Student: The target is a PASTA domain-containing protein from unclassified Leifsonia.

Target sequence: MSPDPSNKELQRETAVVYRNEWQPVVEKIRFTQEGDRPGFGASWSVNAVATVLGVEYQVIIGPDIGPAYVGGSDVPPESPPTTPSGPLTVIYSDGTTEVIE

Starting binder: QRRRRRRQFYIEESPETEEAKRVFLRYFARHLARSPDDRARLLEEMEIEIYLFVHSDAVIIIINVRGESRALPYSLEKYEELLEEAKRELRQ

Folding the sequences together gives this model.
């Protein structure tokens, strides 16, 4: 019935999960390459650049894992538990852009 | 102070983390080598490296083989399952 999600659909889900569960004030997520499942039982994941309060953070994220900040940069500040989310601009690996409200 | 950093991935240098790295080094050398001779070379010439990045509910295993890196992300639960399986396999 339902086909497996496309890479772009997994990217979108990942962006929504990141905002909902980890960083409600994320402003933009840019996916520069497709994600994959790298084997050995590892979760699906994708490299991204998250813009949080005007600062870019290199991160590995996935719909089933929390963010892993890489590239030697600091990590974004934690938000208070009740912080409301704002709109999220997503730039997909295929170059298209969506704003998720 | 420690609470401010516990949600970050970091290179952890505890005895538990160092033991896990040794286990994964042997485990992945066995599974990634092309032959028994290649496995010996990976280990003896230090051509395989393991890095563990730990987060509150996730672990990323970075495997570098001859300069090429692969990232393997796991939930904490799946990471613990992998570590147990790796230990079990190496006892045989």
């Amino acid at each position: 019935m339902s086909p497996d999600p496309s890479n772009k659909e997994l990217q979108r889900e990942t962006a929504v999960v990141y905002r909902n569960e980890w960083q409600p004030v994320v402003e933009k997520i840019r996916f520069t390459q497709e994600g994959d499942r790298p084997g050995f039982g590892a979760s699906w994941s994708v490299n991204a650049v998250a813009t949080v309060l005007g600062v870019e953070y290199q991160v590995i994220i996935g719909p089933d894992i929390g963010p892993a900040y890489v590239g030697g940069s600091d990590v974004p500040p934690e938000s208070p538990p009740t912080t409301p989310s704002g709109p999220l601009t997503v730039i997909y690996s295929d170059g298209t852009t969506e704003v998720i409200e | 102070q420690r609470r401010r950093r516990r949600r970050q991935f970091y290179i952890e240098e505890s005895p538990e983390t160092e033991e896990a790295k040794r286990v994964f080094l042997r485990y992945f050398a066995r599974h990634l080598a092309r032959s028994p001779d290649d496995r010996a070379r990976l280990l003896e010439e230090m051509e395989i490296e393991i890095y563990l990045f730990v987060h509150s509910d996730a672990v990323i295993i970075i495997i570098n083989v001859r300069g090429e890196s692969r990232a393997l992300p796991y939930s904490l639960e799946k990471y613990e399952e992998l570590l147990e399986e790796a230990k079990r396999e190496l006892r045989q």

All structures and binding effects here are computed estimates, untested by experiment.

What happens with binder substitutions Y27E, I60A, L72A and Y74F?

Tutor: Predicted affinity decreases sharply, and no reliable pose emerges. In the starting binder, Leu72 rests against target Pro38, Phe40 and Ala42, while Tyr74 hydrogen bonds to the Phe40 backbone. Alanine offers less packing surface and phenylalanine lacks the hydroxyl, but no single substitution can be blamed.

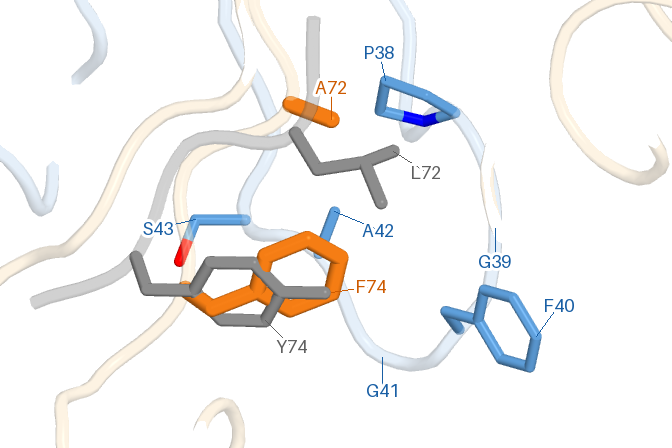
Y74F and L72A appear near target Pro38 to Ser43, with old side chains gray, new ones orange and target residues blue. In every panel, a dashed line is a polar contact in that particular model; the text follows the consensus of the predictions, so the two can differ.

Student: What about R7I, F9L, H55L and Y74N?

Tutor: This variant ranks far worse and cannot be placed with confidence. It replaces three binder rings that touch the target: Phe9 at Ala68, His55 at Trp22, and Tyr74 along Phe40 to Ala42. Losing those broad surfaces may be the cost.

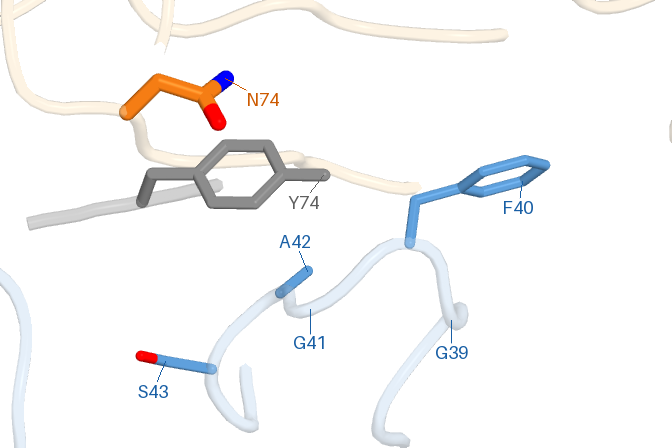
Y74N is shown beside target Gly39 to Ser43.

Student: And A58T with Y74R, in the second and third strands?

Tutor: The pair is computed to be highly unfavorable, with an uncertain pose. Binder Ala58 only grazes target Gly66, whereas Tyr74 lies along an uncharged loop that may suit arginine poorly.

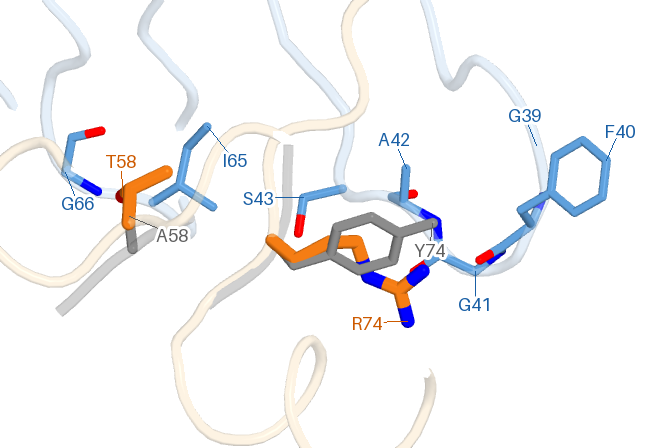
Y74R and A58T are overlaid on the earlier pose near target Phe40 and Gly66.

Student: How do H31F and A71M fare?

Tutor: They rank worse. In the parent, the best design so far, His31 on the first helix meets target Phe40, and Ala71 brushes target Pro38 and Ile60. Larger side chains might crowd these sites, but there is no dependable pose to confirm it.

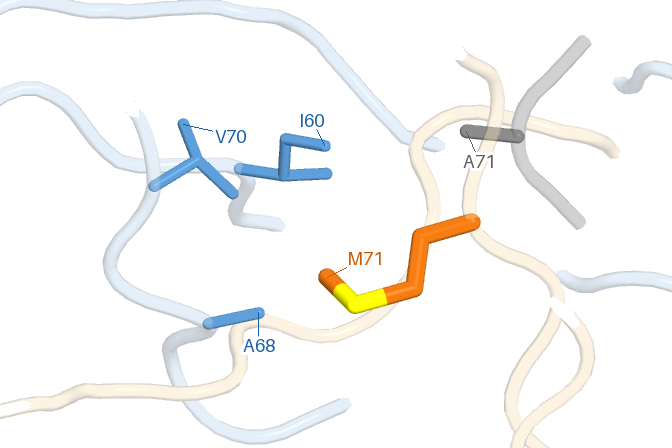
A71M is overlaid on the earlier pose near target Ile60, Ala68 and Val70.

Student: What do L32M and Y74Q do?

Tutor: The modelled interaction gets weaker, and its geometry is unclear. Binder Leu32 and Tyr74 both lean on target Phe40, and their more flexible replacements may hold that ring less well.

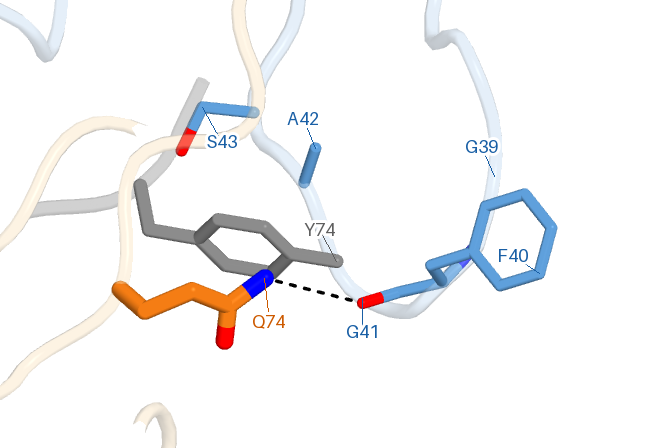
Y74Q is shown with target Gly39 to Ser43.

Student: Suppose R7K, L32K, A58G and Y74K come together?

Tutor: They are predicted to weaken binding greatly, leaving no trustworthy pose. Two binder residues against target Phe40 become lysines, whose charges would probably be costly to bury. The starting design remains the parent.

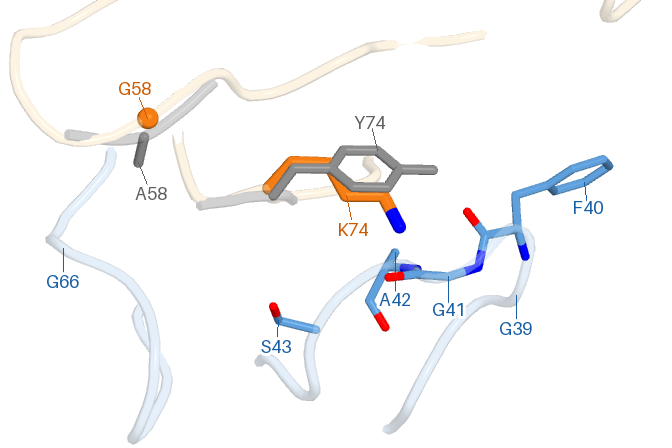
Y74K and A58G are overlaid on the earlier pose near target Phe40 and Gly66.

Student: What about F53Y and I60V, in the first two strands?

Tutor: Predicted affinity increases, and this variant becomes the parent. The contacts do not explain why: binder position 53 has no consistent partner before or after, and Val60 touches target Ala68 less than isoleucine does.

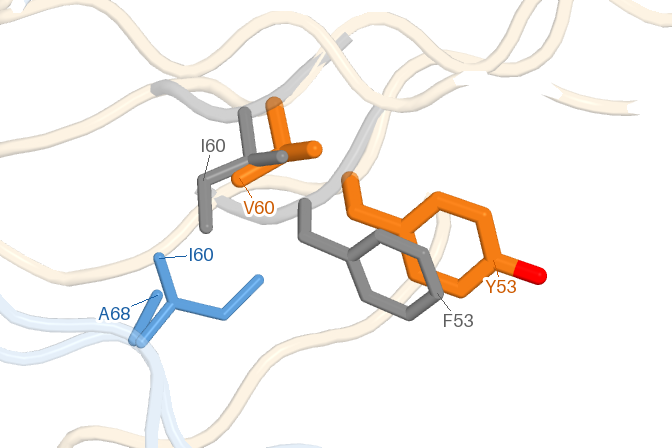
I60V and F53Y are shown with target Ile60 and Ala68.

Student: And V60K on top of that?

Tutor: The modelled interaction gets much stronger, so lysine is carried forward. Where valine skims target Ala68, lysine skims target Ile60 and Val70. The benefit may be indirect: binder His55 gains a hydrogen bond to target Glu78, and binder Ser56 gains one to the target's Pro67 backbone, although some packing on target Phe40 and Ile65 is lost.

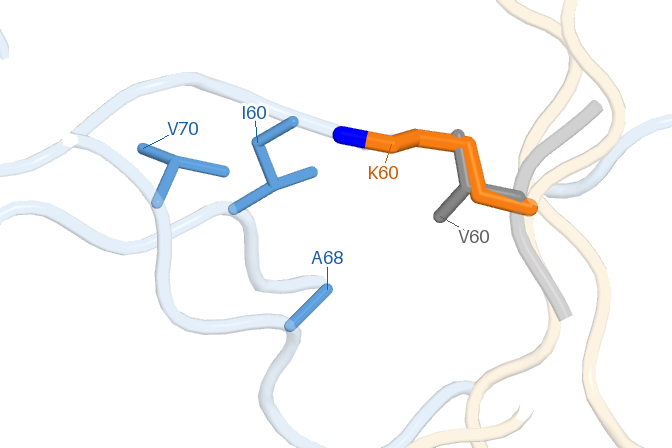
V60K is shown near target Ile60, Ala68 and Val70.

Student: What does P73A do alone, in the third strand?

Tutor: It ranks far worse. Alanine keeps the backbone hydrogen bond with target Ser43 but loses proline's contact with target Pro38. Binder His55 and Asp57 also let go of target Glu78 and Trp22, respectively. Proline's rigid ring may help seat this particular parent.

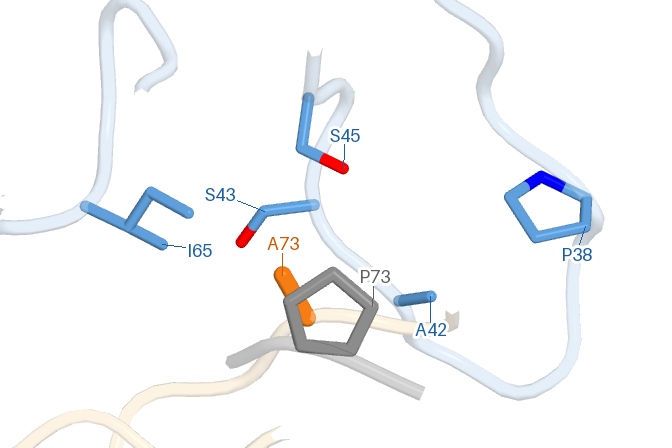
P73A is shown near target Pro38, Ser43 and Ile65.

Student: How about Q8A, K21A, S56T and Y74F?

Tutor: Predicted affinity decreases. Binder Thr56 keeps the bond to target Pro67 and adds packing on Trp22 and Gly66. Binder Phe74, however, loses both the hydrogen bond and the packing with target Phe40, and binder Asp57 loses Trp22 and Gly66. The losses seem to outweigh the gains.

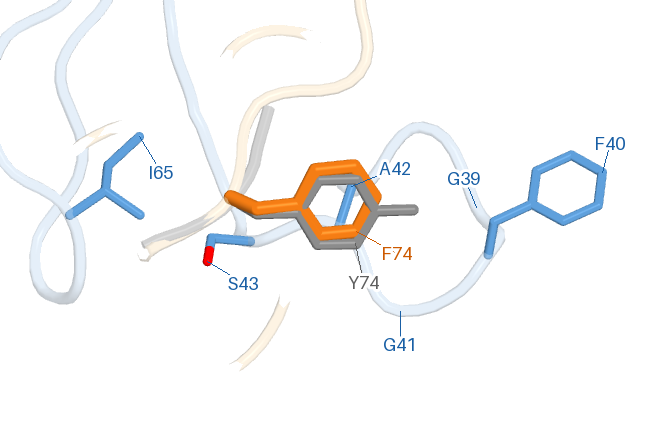
Y74F is shown near target Phe40, Gly41 and Ala42.

Student: And E47I with A58T?

Tutor: That pair is computed to be unfavorable. Binder position 47 makes no lasting contact either way. Thr58 trades packing on target Ile65 for a hydrogen bond to the Gly66 backbone, while binder Asp57 loses its own bond there and its Trp22 contact. The new bond may merely displace an old one.

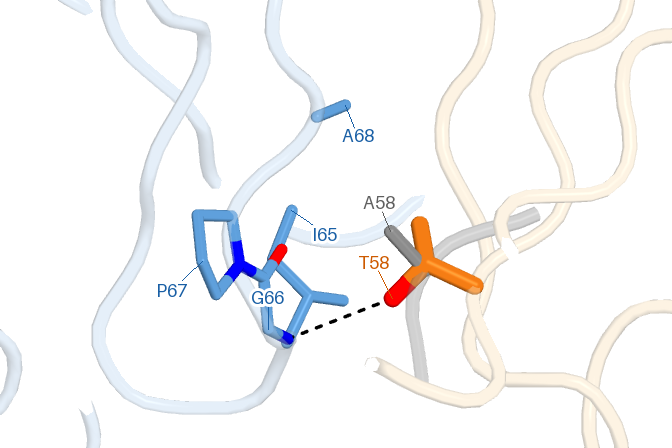
A58T is shown beside target Ile65 to Ala68.

Student: What comes of A71V and Y74L?

Tutor: The modelled interaction gets weaker. Binder Val71 still hardly reaches the target. Leu74 retains only target Ala42, losing Phe40, Gly41 and the hydrogen bond, which suggests that hydrophobicity alone is insufficient here.

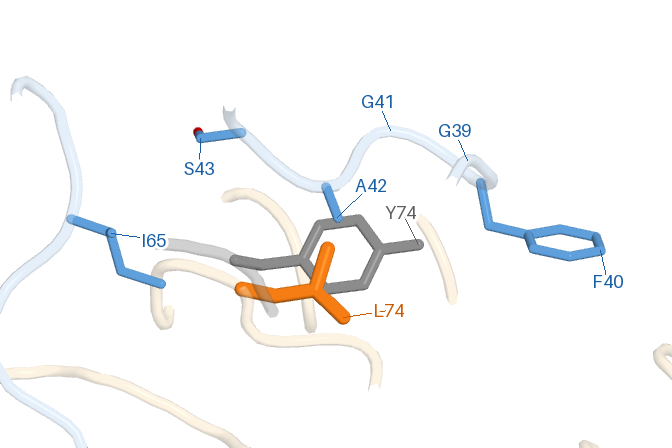
Y74L is shown near target Phe40, Gly41 and Ala42.

Student: What about F9W and H31Y?

Tutor: They rank far worse, with no convincing pose. The parent's loop residue Phe9 has no regular partner, while its His31 lies against target Phe40. Either larger ring might fit badly, but the cause is unresolved.

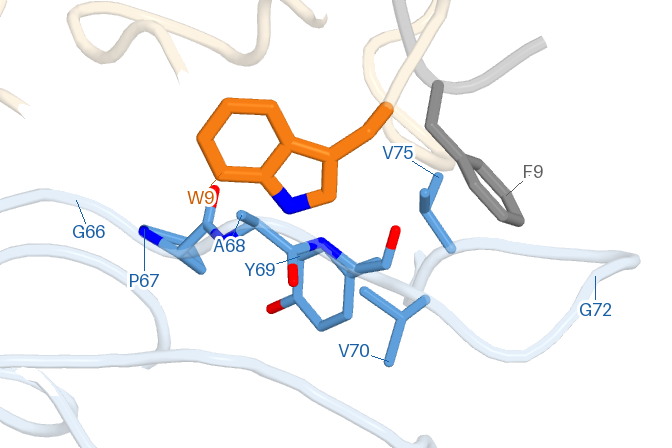
F9W is overlaid on the earlier pose near target Ala68, Tyr69 and Val75.

Student: How do S56L, P73A, K78Q and E80R fare?

Tutor: Predicted affinity decreases steeply, and the pose shifts. Binder Leu56 gives up serine's hydrogen bond and nestles against target Trp22, Pro67 and Tyr69. In the third helix, Gln78 removes a positive charge near target Arg37 and bonds to target Ser43, while Arg80 finds no partner. These gains apparently fail to offset lost contacts from binder Ala73, His55 and Asp57.

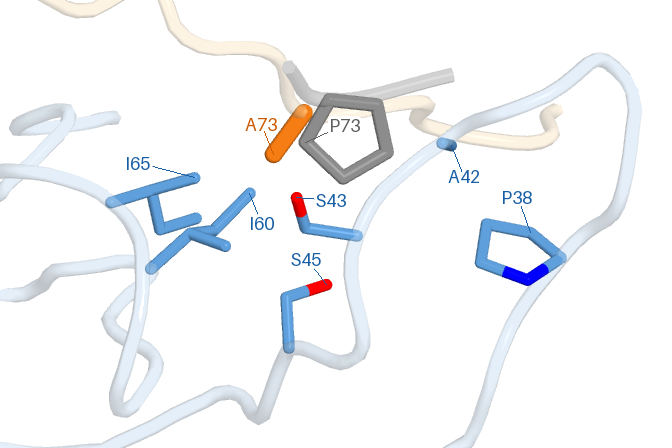
P73A is shown with target Pro38, Ser43 and Ile60.

Student: And H55Y with L82M?

Tutor: This is predicted to weaken binding greatly. Binder Tyr55 leaves target Glu78 for Ala68 and the Tyr69 backbone, and binder Met82 meets target Phe40 more fully. Yet the binder moves and its Ser56 loses target Pro67, so the new contacts may come at the expense of the overall fit.

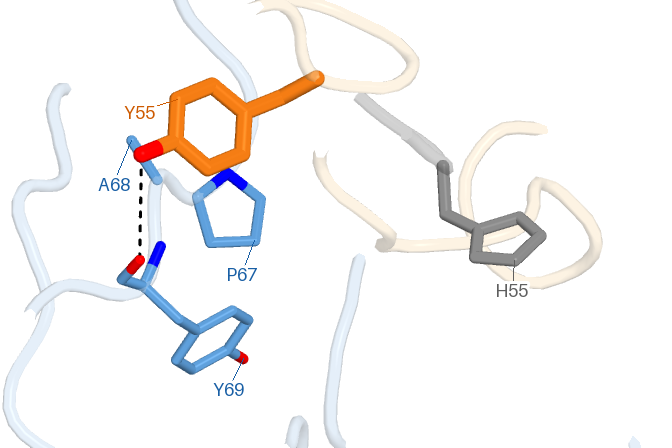
H55Y is shown near target Pro67, Ala68 and Tyr69, with the old binder laid onto the new pose.

Student: What about R7L, H31M, H55R and L72Y?

Tutor: The set is computed to be very unfavorable, and its placement is uncertain. It alters binder His31 and Leu72, both against target Phe40, along with His55, the partner of target Glu78. Disturbing both regions may be too much.

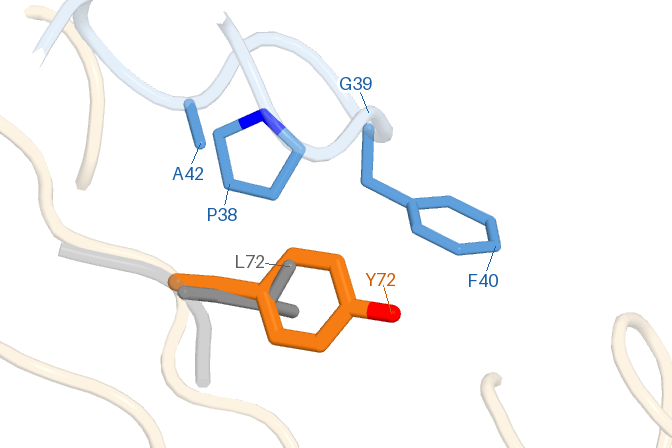
L72Y is shown near target Pro38, Phe40 and Ala42.

Student: What happens with F9T and Y74F?

Tutor: The variant ranks far worse. Binder Thr9 picks up target Val75, and Phe74 still covers target Phe40 to Ala42, but without the hydrogen bond. That hints at a role for tyrosine's hydroxyl, though binder Asp57 also loses contacts and Y74F is not isolated.

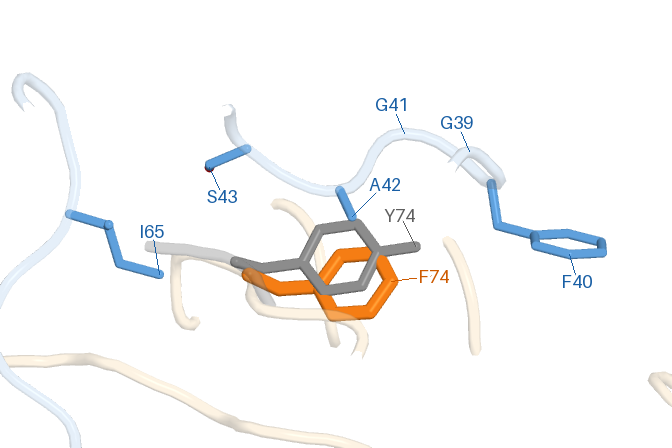
Y74F is shown beside target Gly39 to Ser43 and Ile65.

Student: And F24L, S56L, K60I and P73A?

Tutor: Together they are predicted to strengthen binding, and all are kept. Binder Leu56 trades its hydrogen bond for a hydrophobic patch of target Trp22, Pro67 and Tyr69. Binder Ile60 sits against target Ile60 and Ala68, where lysine makes only glancing contact. Binder Tyr53 and Asp57 form new bonds to the target backbone, although His55 loses target Glu78. Ala73 keeps its bond to target Ser43, and Leu24 has no steady contact. Since S56L and P73A also occur in a much poorer variant, their value seems to depend on the accompanying substitutions.

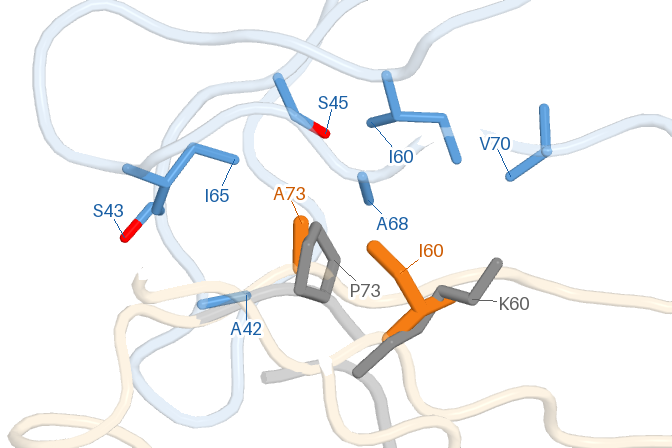
P73A and K60I are shown near target Ser43, Ile60 and Ala68.

Student: Which design is best overall?

Tutor: That one, which ranks far better than the start and has a confidently predicted interface. It carries F24L, F53Y, S56L and P73A, with position 60 back at isoleucine.

Final binder: QRRRRRRQFYIEESPETEEAKRVLLRYFARHLARSPDDRARLLEEMEIEIYLYVHLDAVIIIINVRGESRALAYSLEKYEELLEEAKRELRQ

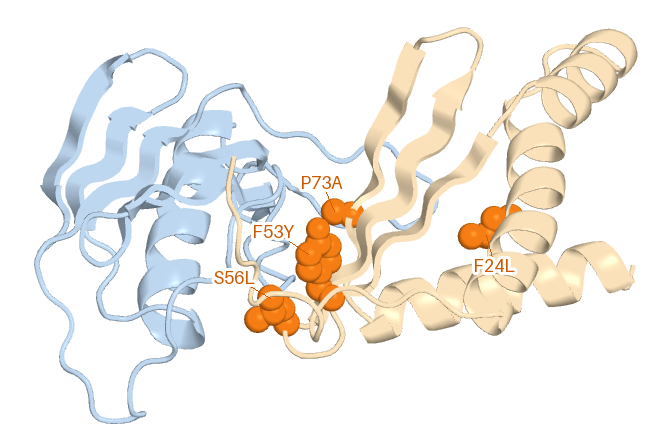
The final complex shows the target in pale blue and the binder in pale orange, with side chains that differ from the start as orange spheres.

Student: So what does this target want from a binder?

Tutor: The predictions favor gripping two target loops. Around target Phe40, they favor rings and hydrophobic side chains: binder Tyr27, Phe28, His31, Leu32 and Leu72, plus Tyr74 bonding to the Phe40 backbone. Every variant replacing Tyr74 ranks worse, though each carries other substitutions too.

Along target Gly66 to Tyr69 and nearby Trp22, the best model uses aliphatic binder Leu56 and Ile60, with Tyr53 bonding to the Tyr69 backbone. Main-chain hydrogen bonds join binder Asp57 to target Gly66 and binder Ala73 to target Ser43.

The predictions argue against placing charges around target Phe40, enlarging binder His31, or adding contacts that displace existing ones. Binder positions 56, 60 and 73 are best judged together, since a substitution that is unfavorable alone can belong to a favorable combination.